Student: Which surface of the target, a CAP-Gly domain-containing protein from Protostomia, does this nanobody cover?

Target: MSGQGSKAGTLKYRGTTEFAPGDWCGVELDEPVGKNDGSVEGVRYFKCEPKFGLFAPAHKLSKSPSSRRPSTMSDPPAAWICP

Starting nanobody: QVQLVESGGGLVQAGGSLRLACIASGRTLSNNIMAWFRQAPGKEREFVAAITGFSGRTYYGESVKGRFTISRDNAKNTVYLQMNRLKPEDTAVYFCAAALYPISNPYDPEDYDFWGQGTQVTVSS

A model of the two together, with the target as the first chain:
Amino acid sequence: MSGQGSKAGTLKYRGTTEFAPGDWCGVELDEPVGKNDGSVEGVRYFKCEPKFGLFAPAHKLSKSPSSRRPSTMSDPPAAWICP
Amino acid sequence: QVQLVESGGGLVQAGGSLRLACIASGRTLSNNIMAWFRQAPGKEREFVAAITGFSGRTYYGESVKGRFTISRDNAKNTVYLQMNRLKPEDTAVYFCAAALYPISNPYDPEDYDFWGQGTQVTVSS
């Protein structure tokens, strides 16, 4: 049946940006349902295939339940869900 | 939910001017990119202009550069398109669009999430 609402992916960028104030997270989504390729207004924050990237304010991200492992290993990007 | 309503279209002689407005409701879009596209009968939608929210950066289609100016009034949640030196080739339905998320390609209509119903602009020779 239909899965709606959530966009799962891997965190690729966290920090400030030139396109808007505040802290932003850039995510490479698992499906081509995003809005960018890791760049916005000519500035590159990370790299992914077109339509796989999504930026959201940092306070709107949530970690996927499957990504609750400690981050003491090699530091892979965390999985997260977009609303 | 977001609604976009265009106004200001009409009939004008070649060489004339029109100013379109797009009023957004349901959400404040001051930090969101907004754009104008147009579609003439039998043709695909064509990018006209876009303006980003925070930085205020503008983008123009090659056929309108130097003649059209996009601007916004965030207090009124409104974006404008000033169209000068109109040509018969500018005849089309003009659509306002907005994107909720930062986009890489302001020229791609598929990245815009909300669309108005359009306003007709007709330029007579």

Tutor: It covers a hydrophobic patch made of the target's F19, W24, V40 and F55, along with the loops carrying K35, N36, D37, E41 and K51. The binder's CDR3 sets P102 on that patch and offers acidic side chains to the two lysines, while CDR2 meets E41 and the stretch from F19 to P21. Numbering is sequential along each chain and follows no antibody scheme. Nothing here is measured in a lab: every structure and outcome is a computer prediction.

Student: What's the predicted binding outcome of Y59->L in the binder?

Tutor: A large reduction, so the starting design remains the running best. Y59, in CDR2, only grazes the target's E41, and with leucine the binder has no reliable placement. So little contact doesn't explain the loss, though the ring may support neighbouring binder residues.

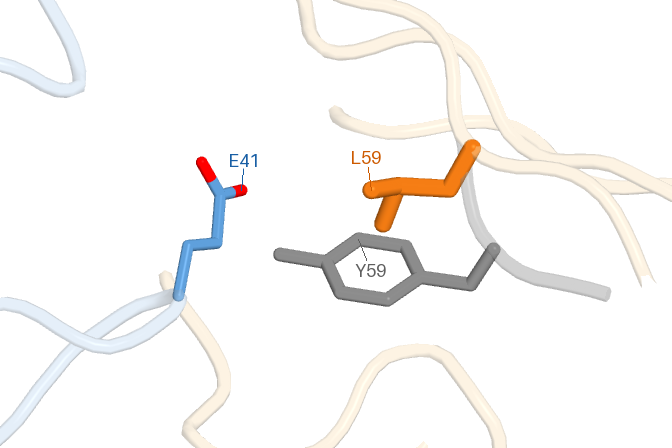
Y59->L beside the target's E41, with the old side chain in gray, the new one in orange and target residues in blue. The close-ups each come from a single predicted structure, whose polar contacts are dashed; the text counts only contacts that most of the models share.

Student: Estimate whether F54->Y with S55->T improves, impairs or maintains binding.

Tutor: It likely improves binding, and this variant becomes the running best. Both changes are in CDR2. Tyrosine lies against the target's F19, A20 and P21 just as phenylalanine does. Threonine keeps serine's hydrogen bond to the target's E41 and also packs against that residue, plausibly thanks to its extra methyl group. Since the changes come together, neither can take the credit alone.

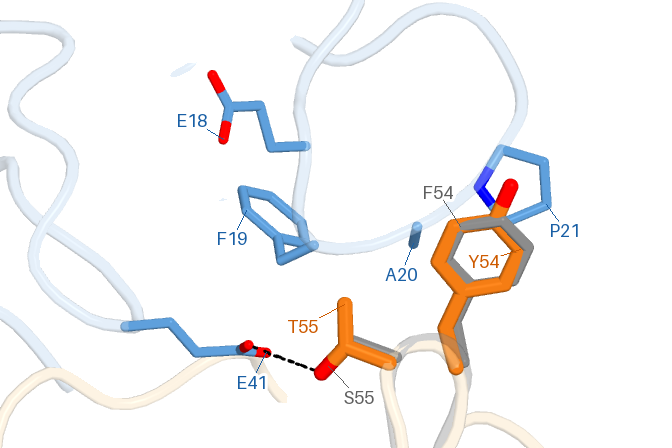
F54->Y and S55->T with the target's E18, F19, A20, P21 and E41.

Student: Is Y101->R good or bad news for binding?

Tutor: Very bad news, by prediction. Y101, in CDR3, rests against the target's K35 and L54, whereas the arginine variant finds no dependable pose. Trading a ring for a positive charge beside a lysine probably costs packing and adds repulsion.

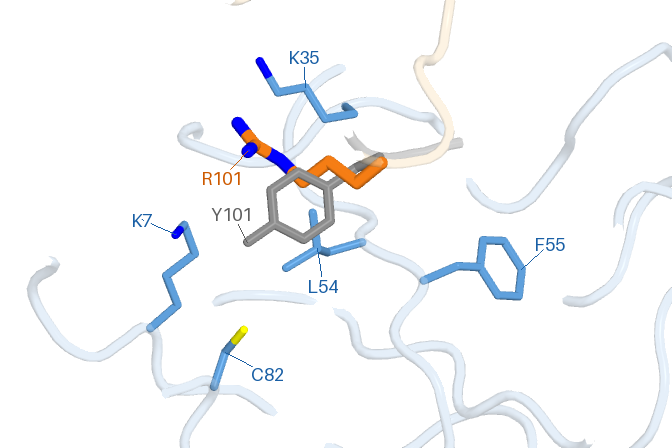
Y101->R laid onto the earlier design's pose, near the target's K7, K35, L54 and F55.

Student: What outcome is expected from R57->P with E110->M?

Tutor: A large drop in predicted binding, with no trustworthy complex. The binder's R57, in CDR2, forms a salt bridge with the target's E41, while E110, in CDR3, only brushes K35 and K51. Proline cannot make that bridge and may distort the backbone, but methionine also removes a negative charge near the lysines, so either could be responsible.

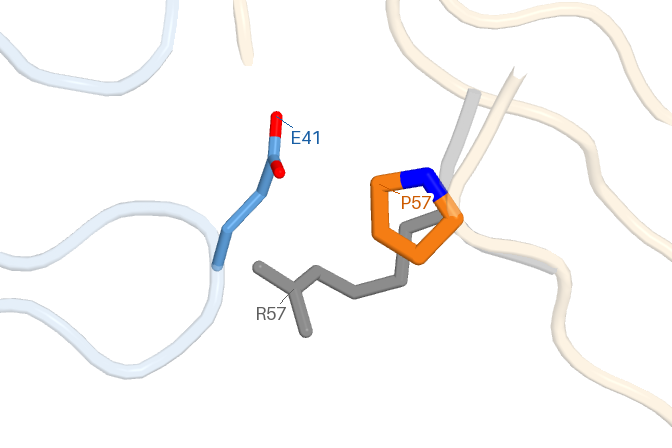
R57->P laid onto the earlier design's pose, beside the target's E41.

Student: Would you estimate that Y101->F raises, lowers or maintains binding?

Tutor: It likely maintains binding, so the running best keeps its tyrosine. Phenylalanine makes the same contacts with the target's K35 and L54. That suggests the aromatic ring does the work here and the hydroxyl is dispensable.

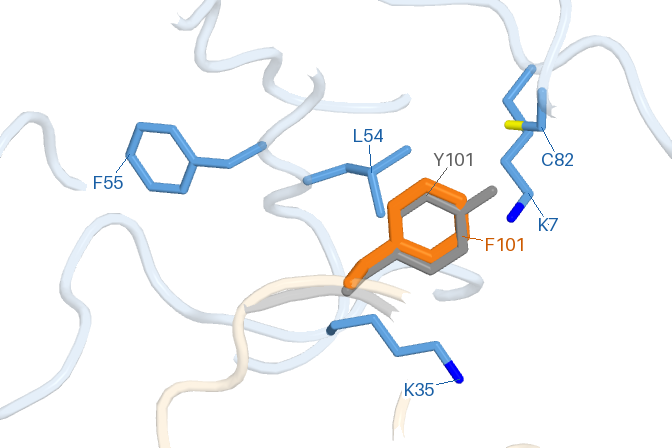
Y101->F among the target's K7, K35, L54 and F55.

Student: What sort of news is T55->I with R57->L?

Tutor: Bad news, as predicted binding falls. The binder's T55 and R57 give the target's E41 a hydrogen bond and a salt bridge. Isoleucine makes only glancing contact with E18 and E41, and leucine merely leans on E41. The likely cost is a carboxylate deprived of both polar partners.

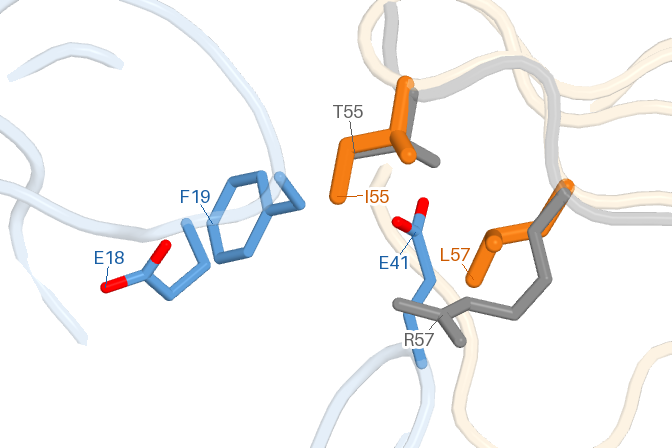
T55->I and R57->L near the target's E18, F19 and E41.

Student: What's the modelled outcome of Y59->L with D108->G?

Tutor: A steep reduction, with no settled pose. Glycine cannot form the salt bridge that CDR3's D108 makes with the target's K51. However, Y59->L is already very damaging alone, so this variant can't tell us what that bridge is worth.

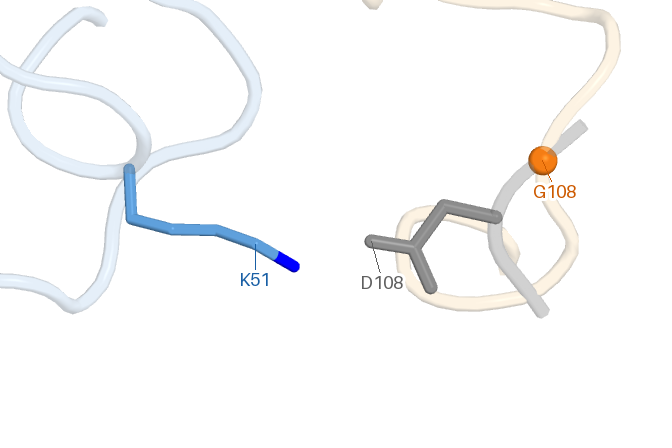
D108->G beside the target's K51.

Student: Estimate which way D113->Y moves binding, if at all.

Tutor: It likely impairs binding severely. D113, in CDR3, forms a salt bridge with the target's K35, and the tyrosine variant cannot be placed with confidence. The lost charge could explain that, as could the bulk of the ring.

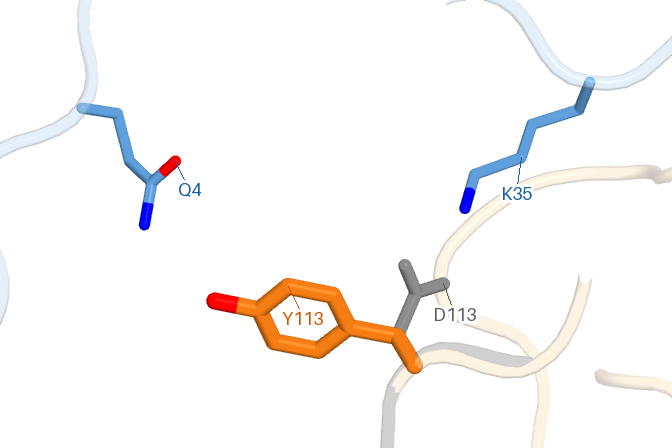
D113->Y laid onto the earlier design's pose, near the target's Q4 and K35.

Student: Is T55->L with I103->V welcome or unwelcome news?

Tutor: Unwelcome, since binding is predicted to weaken. Leucine touches the target's F19 and E41 but lacks threonine's hydrogen bond to E41. In CDR3, the shorter valine gives up isoleucine's packing on K35. Elsewhere, the binder's T52 gains a hydrogen bond to E41, R57 packs against E41, and Y101 reaches the target's A56. These gains apparently don't compensate, though the loss can't be pinned on either change.

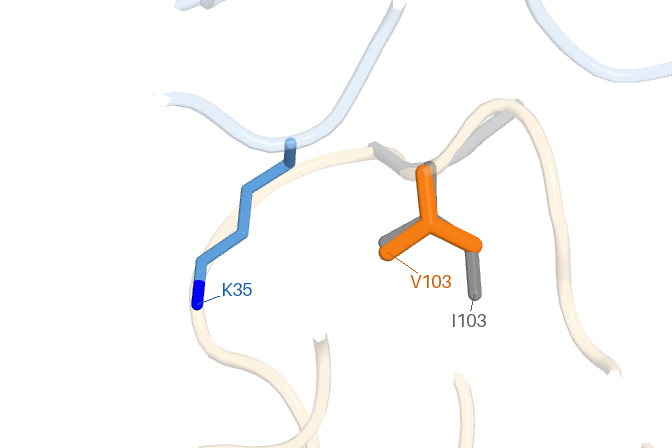
I103->V beside the target's K35.

Student: What does D113->N do to predicted binding?

Tutor: It reduces it sharply, again leaving no credible pose. Asparagine is nearly the size of aspartate but neutral, so it cannot form the salt bridge to the target's K35. With tyrosine failing too, the missing negative charge is a better explanation than bulk.

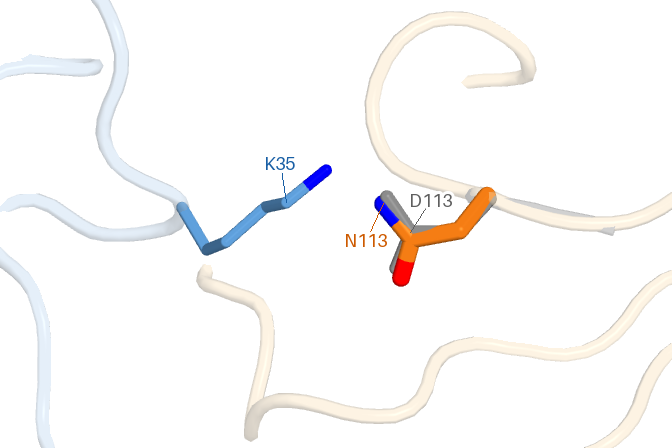
D113->N laid onto the earlier design's pose, beside the target's K35.

Student: Estimate whether Y54->G with T55->S helps, hurts or preserves binding.

Tutor: It likely hurts a great deal, and no reliable complex emerges. Glycine removes the ring that covers the target's F19, A20 and P21. Serine can hydrogen-bond to the target's E41, as it does in the starting design, so glycine is the stronger suspect.

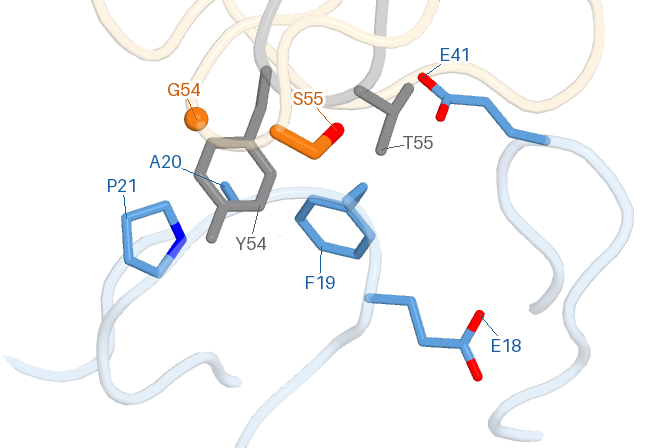
Y54->G and T55->S with the target's E18, F19, A20, P21 and E41.

Student: And is Y54->G on its own good or bad news?

Tutor: Very bad news for predicted binding. Even with the binder's T55 retained, the pose is uncertain, so this change is enough to do the damage. The target's F19 to P21 stretch seems to need a broad side chain against it, and glycine may also loosen CDR2.

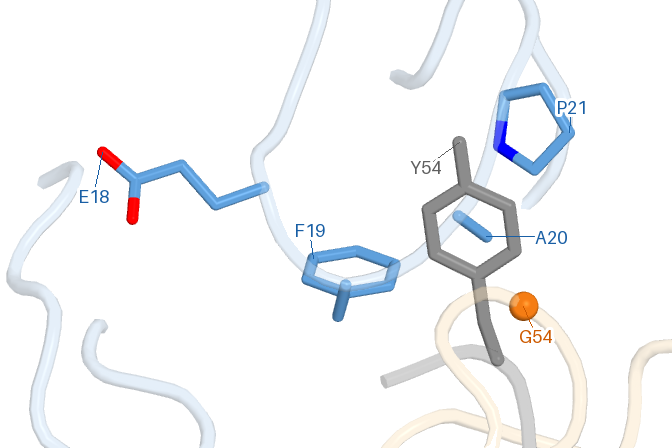
Y54->G beside the target's E18, F19, A20 and P21.

Student: What's the computed binding outcome of S104->D?

Tutor: An improvement, making this the running best. In CDR3, S104 packs against the target's N36 and hydrogen-bonds to D37's side chain and the backbones of K35, D37 and S39. Aspartate keeps the N36 contact and the backbone bonds to K35 and D37, but loses the other bonds and brings its charge close to the negative D37. These contacts don't account for the gain.

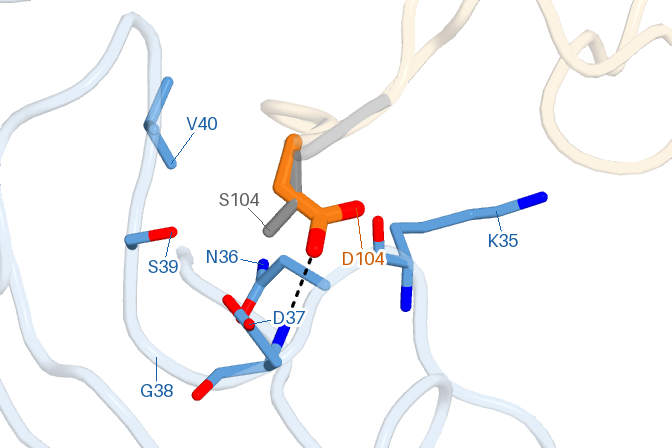
S104->D against the target's loop from K35 to V40.

Student: Estimate whether D111->T with F114->L strengthens, weakens or maintains binding.

Tutor: It likely strengthens binding, and both CDR3 changes join the running best. D111 has a salt bridge to the target's K51 and a backbone hydrogen bond to K35, whereas threonine hardly reaches either. Neither phenylalanine nor leucine at 114 has lasting target contact. The binder's D104 now packs against D37 but loses its backbone bond to K35, and I103 no longer rests on K35. The loop may sit more comfortably, but the contacts give no clear reason and neither change is isolated.

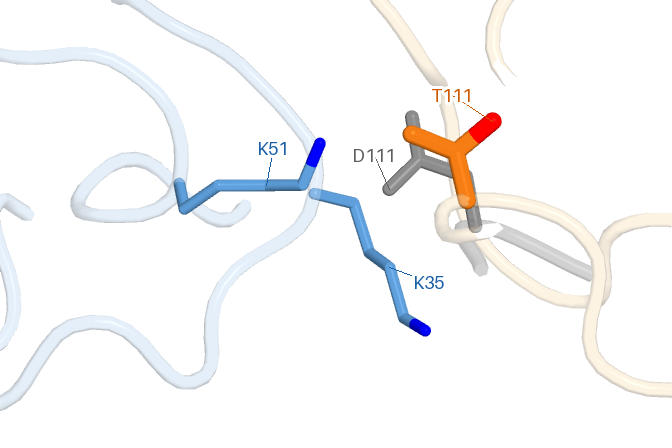
D111->T near the target's K35 and K51.

Student: What's the news for I103->G with D104->S?

Tutor: Very bad: predicted binding drops far below the running best. Isoleucine has only light contacts by now, but with glycine and serine both positions form backbone bonds to the target's E41. Serine also bonds to D37, S39 and G42. The binder's I33 meets E41, and Y54 and T55 meet the target's E18. Meanwhile T55 loses its hydrogen bond to E41, R57 loses its salt bridge, and Y101 leaves the target's L54. The binder seems to shift, trading useful contacts for poorer ones.

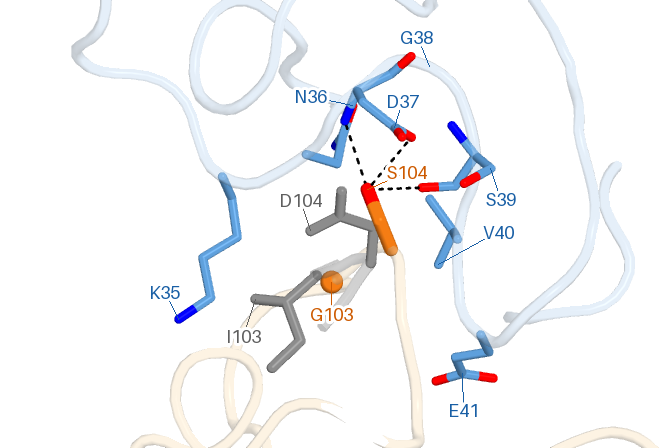
I103->G and D104->S along the target's loop from K35 to E41.

Student: What outcome is predicted for Y54->R with D104->S?

Tutor: A large reduction. Arginine still lies against the target's F19, A20 and P21 and adds hydrogen bonds to the backbones of T17 and A20. Serine keeps the N36 contact and the bond to D37's backbone, but not aspartate's packing on D37. The binder's T55 loses its hydrogen bond to E41, and R57 swaps its salt bridge for a bond to E41's backbone. Both variants that restore serine weaken this grip on E41, though the starting design has it with serine present, so serine alone isn't a sufficient explanation.

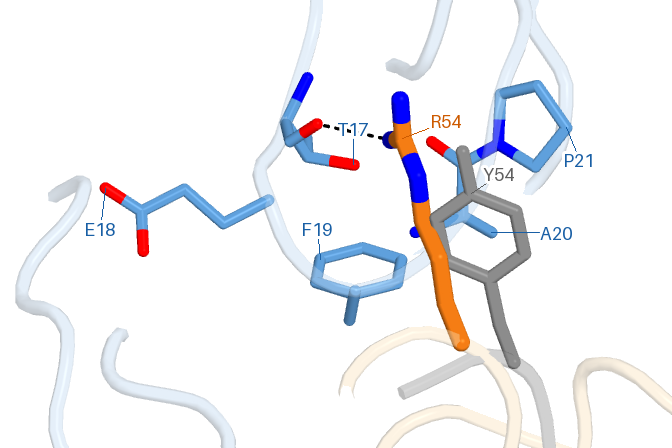
Y54->R beside the target's T17, E18, F19, A20 and P21.

Student: Estimate whether Y101->P with T111->P improves, impairs or maintains binding.

Tutor: It likely impairs binding heavily, with no convincing pose. The binder loses the ring that lies on the target's K35 and L54, while T111 has little contact to lose. Either proline could also bend CDR3 out of shape.

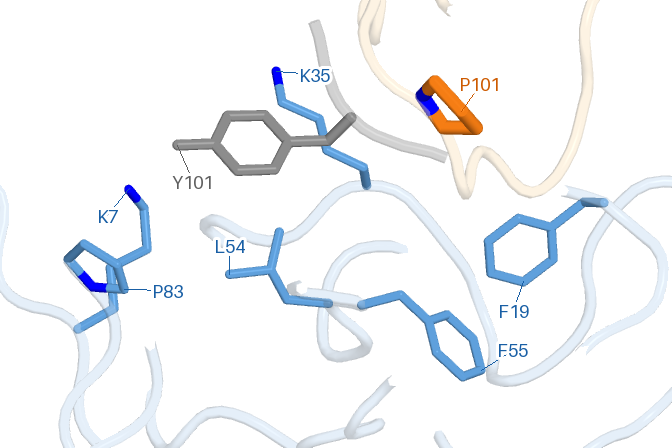
Y101->P laid onto the earlier design's pose, near the target's K7, F19, K35, L54 and F55.

Student: Is P102->K with D108->E good or bad news?

Tutor: Very bad news in the prediction, which yields no stable placement. The binder's P102 nestles among the target's F19, W24, V40 and F55, and its backbone hydrogen-bonds to N36. A long, charged lysine probably suits that patch poorly. Glutamate keeps D108's charge, but its extra length might upset the bridge to the target's K51.

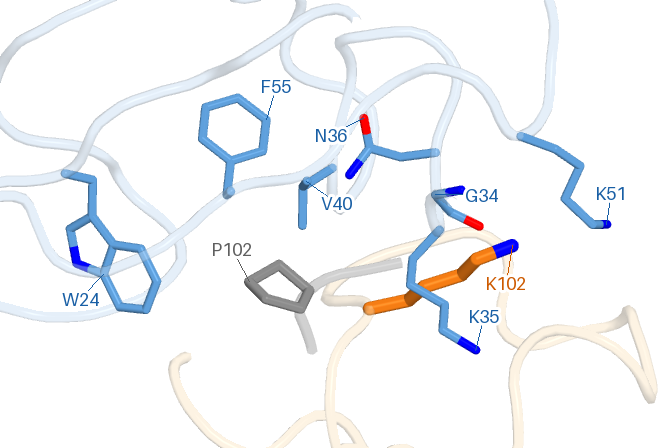
P102->K laid onto the earlier design's pose, near the target's W24, K35, N36, V40, K51 and F55.

Student: What's the expected outcome of P102->D with D108->E?

Tutor: Another large reduction, with the pose unresolved. Aspartate would bring the opposite charge to the same hydrophobic patch, which suggests that proline's compact, nonpolar ring is what fits. Both variants carry D108->E, however, so its share of the loss is unknown.

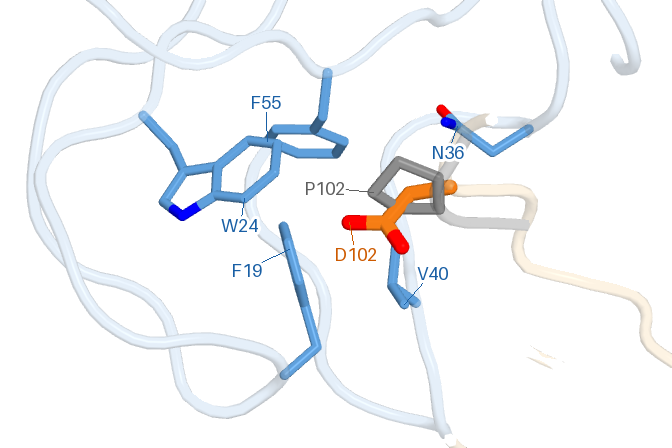
P102->D laid onto the earlier design's pose, among the target's F19, W24, N36, V40 and F55.

Student: Which design comes out best overall?

Tutor: The one carrying F54->Y, S55->T, S104->D, D111->T and F114->L. It is predicted to bind far better than the start, with a confidently modelled interface.

Final nanobody: QVQLVESGGGLVQAGGSLRLACIASGRTLSNNIMAWFRQAPGKEREFVAAITGYTGRTYYGESVKGRFTISRDNAKNTVYLQMNRLKPEDTAVYFCAAALYPIDNPYDPETYDLWGQGTQVTVSS

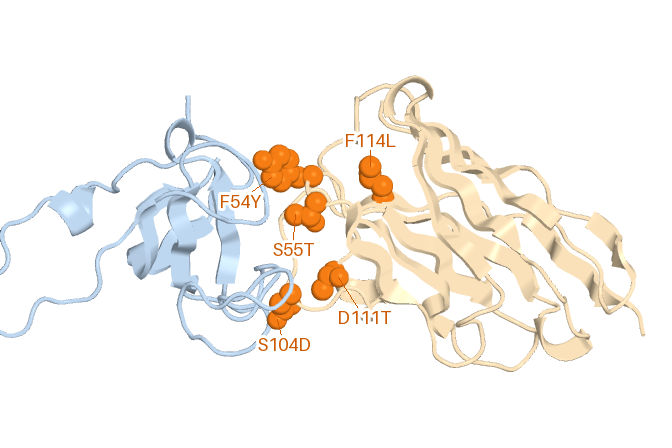
The whole final complex, with the target in pale blue, the binder in pale orange and the side chains that differ from the start as orange spheres.

Student: So what does this target want from a binder?

Tutor: In CDR3, the predictions favor proline at 102 on the target's hydrophobic patch, an aromatic ring at 101 against K35 and L54, and aspartate at 113 paired with K35. Aspartate beats serine at 104, for unclear reasons. The binder's D108 keeps its bridge to K51, though its worth is never isolated, while the bridge from 111 appears expendable.

In CDR2, they favor an aromatic ring at 54 over the target's F19 to P21, with threonine at 55 and arginine at 57 as polar partners for E41. Keep the binder's Y59 despite its slight contact.

They disfavor glycine at 54, arginine at 101 and a neutral residue at 113. Judging from paired changes, also avoid a charge at 102, hydrophobic replacements at 55 and 57, and new prolines or glycines in the contact loops.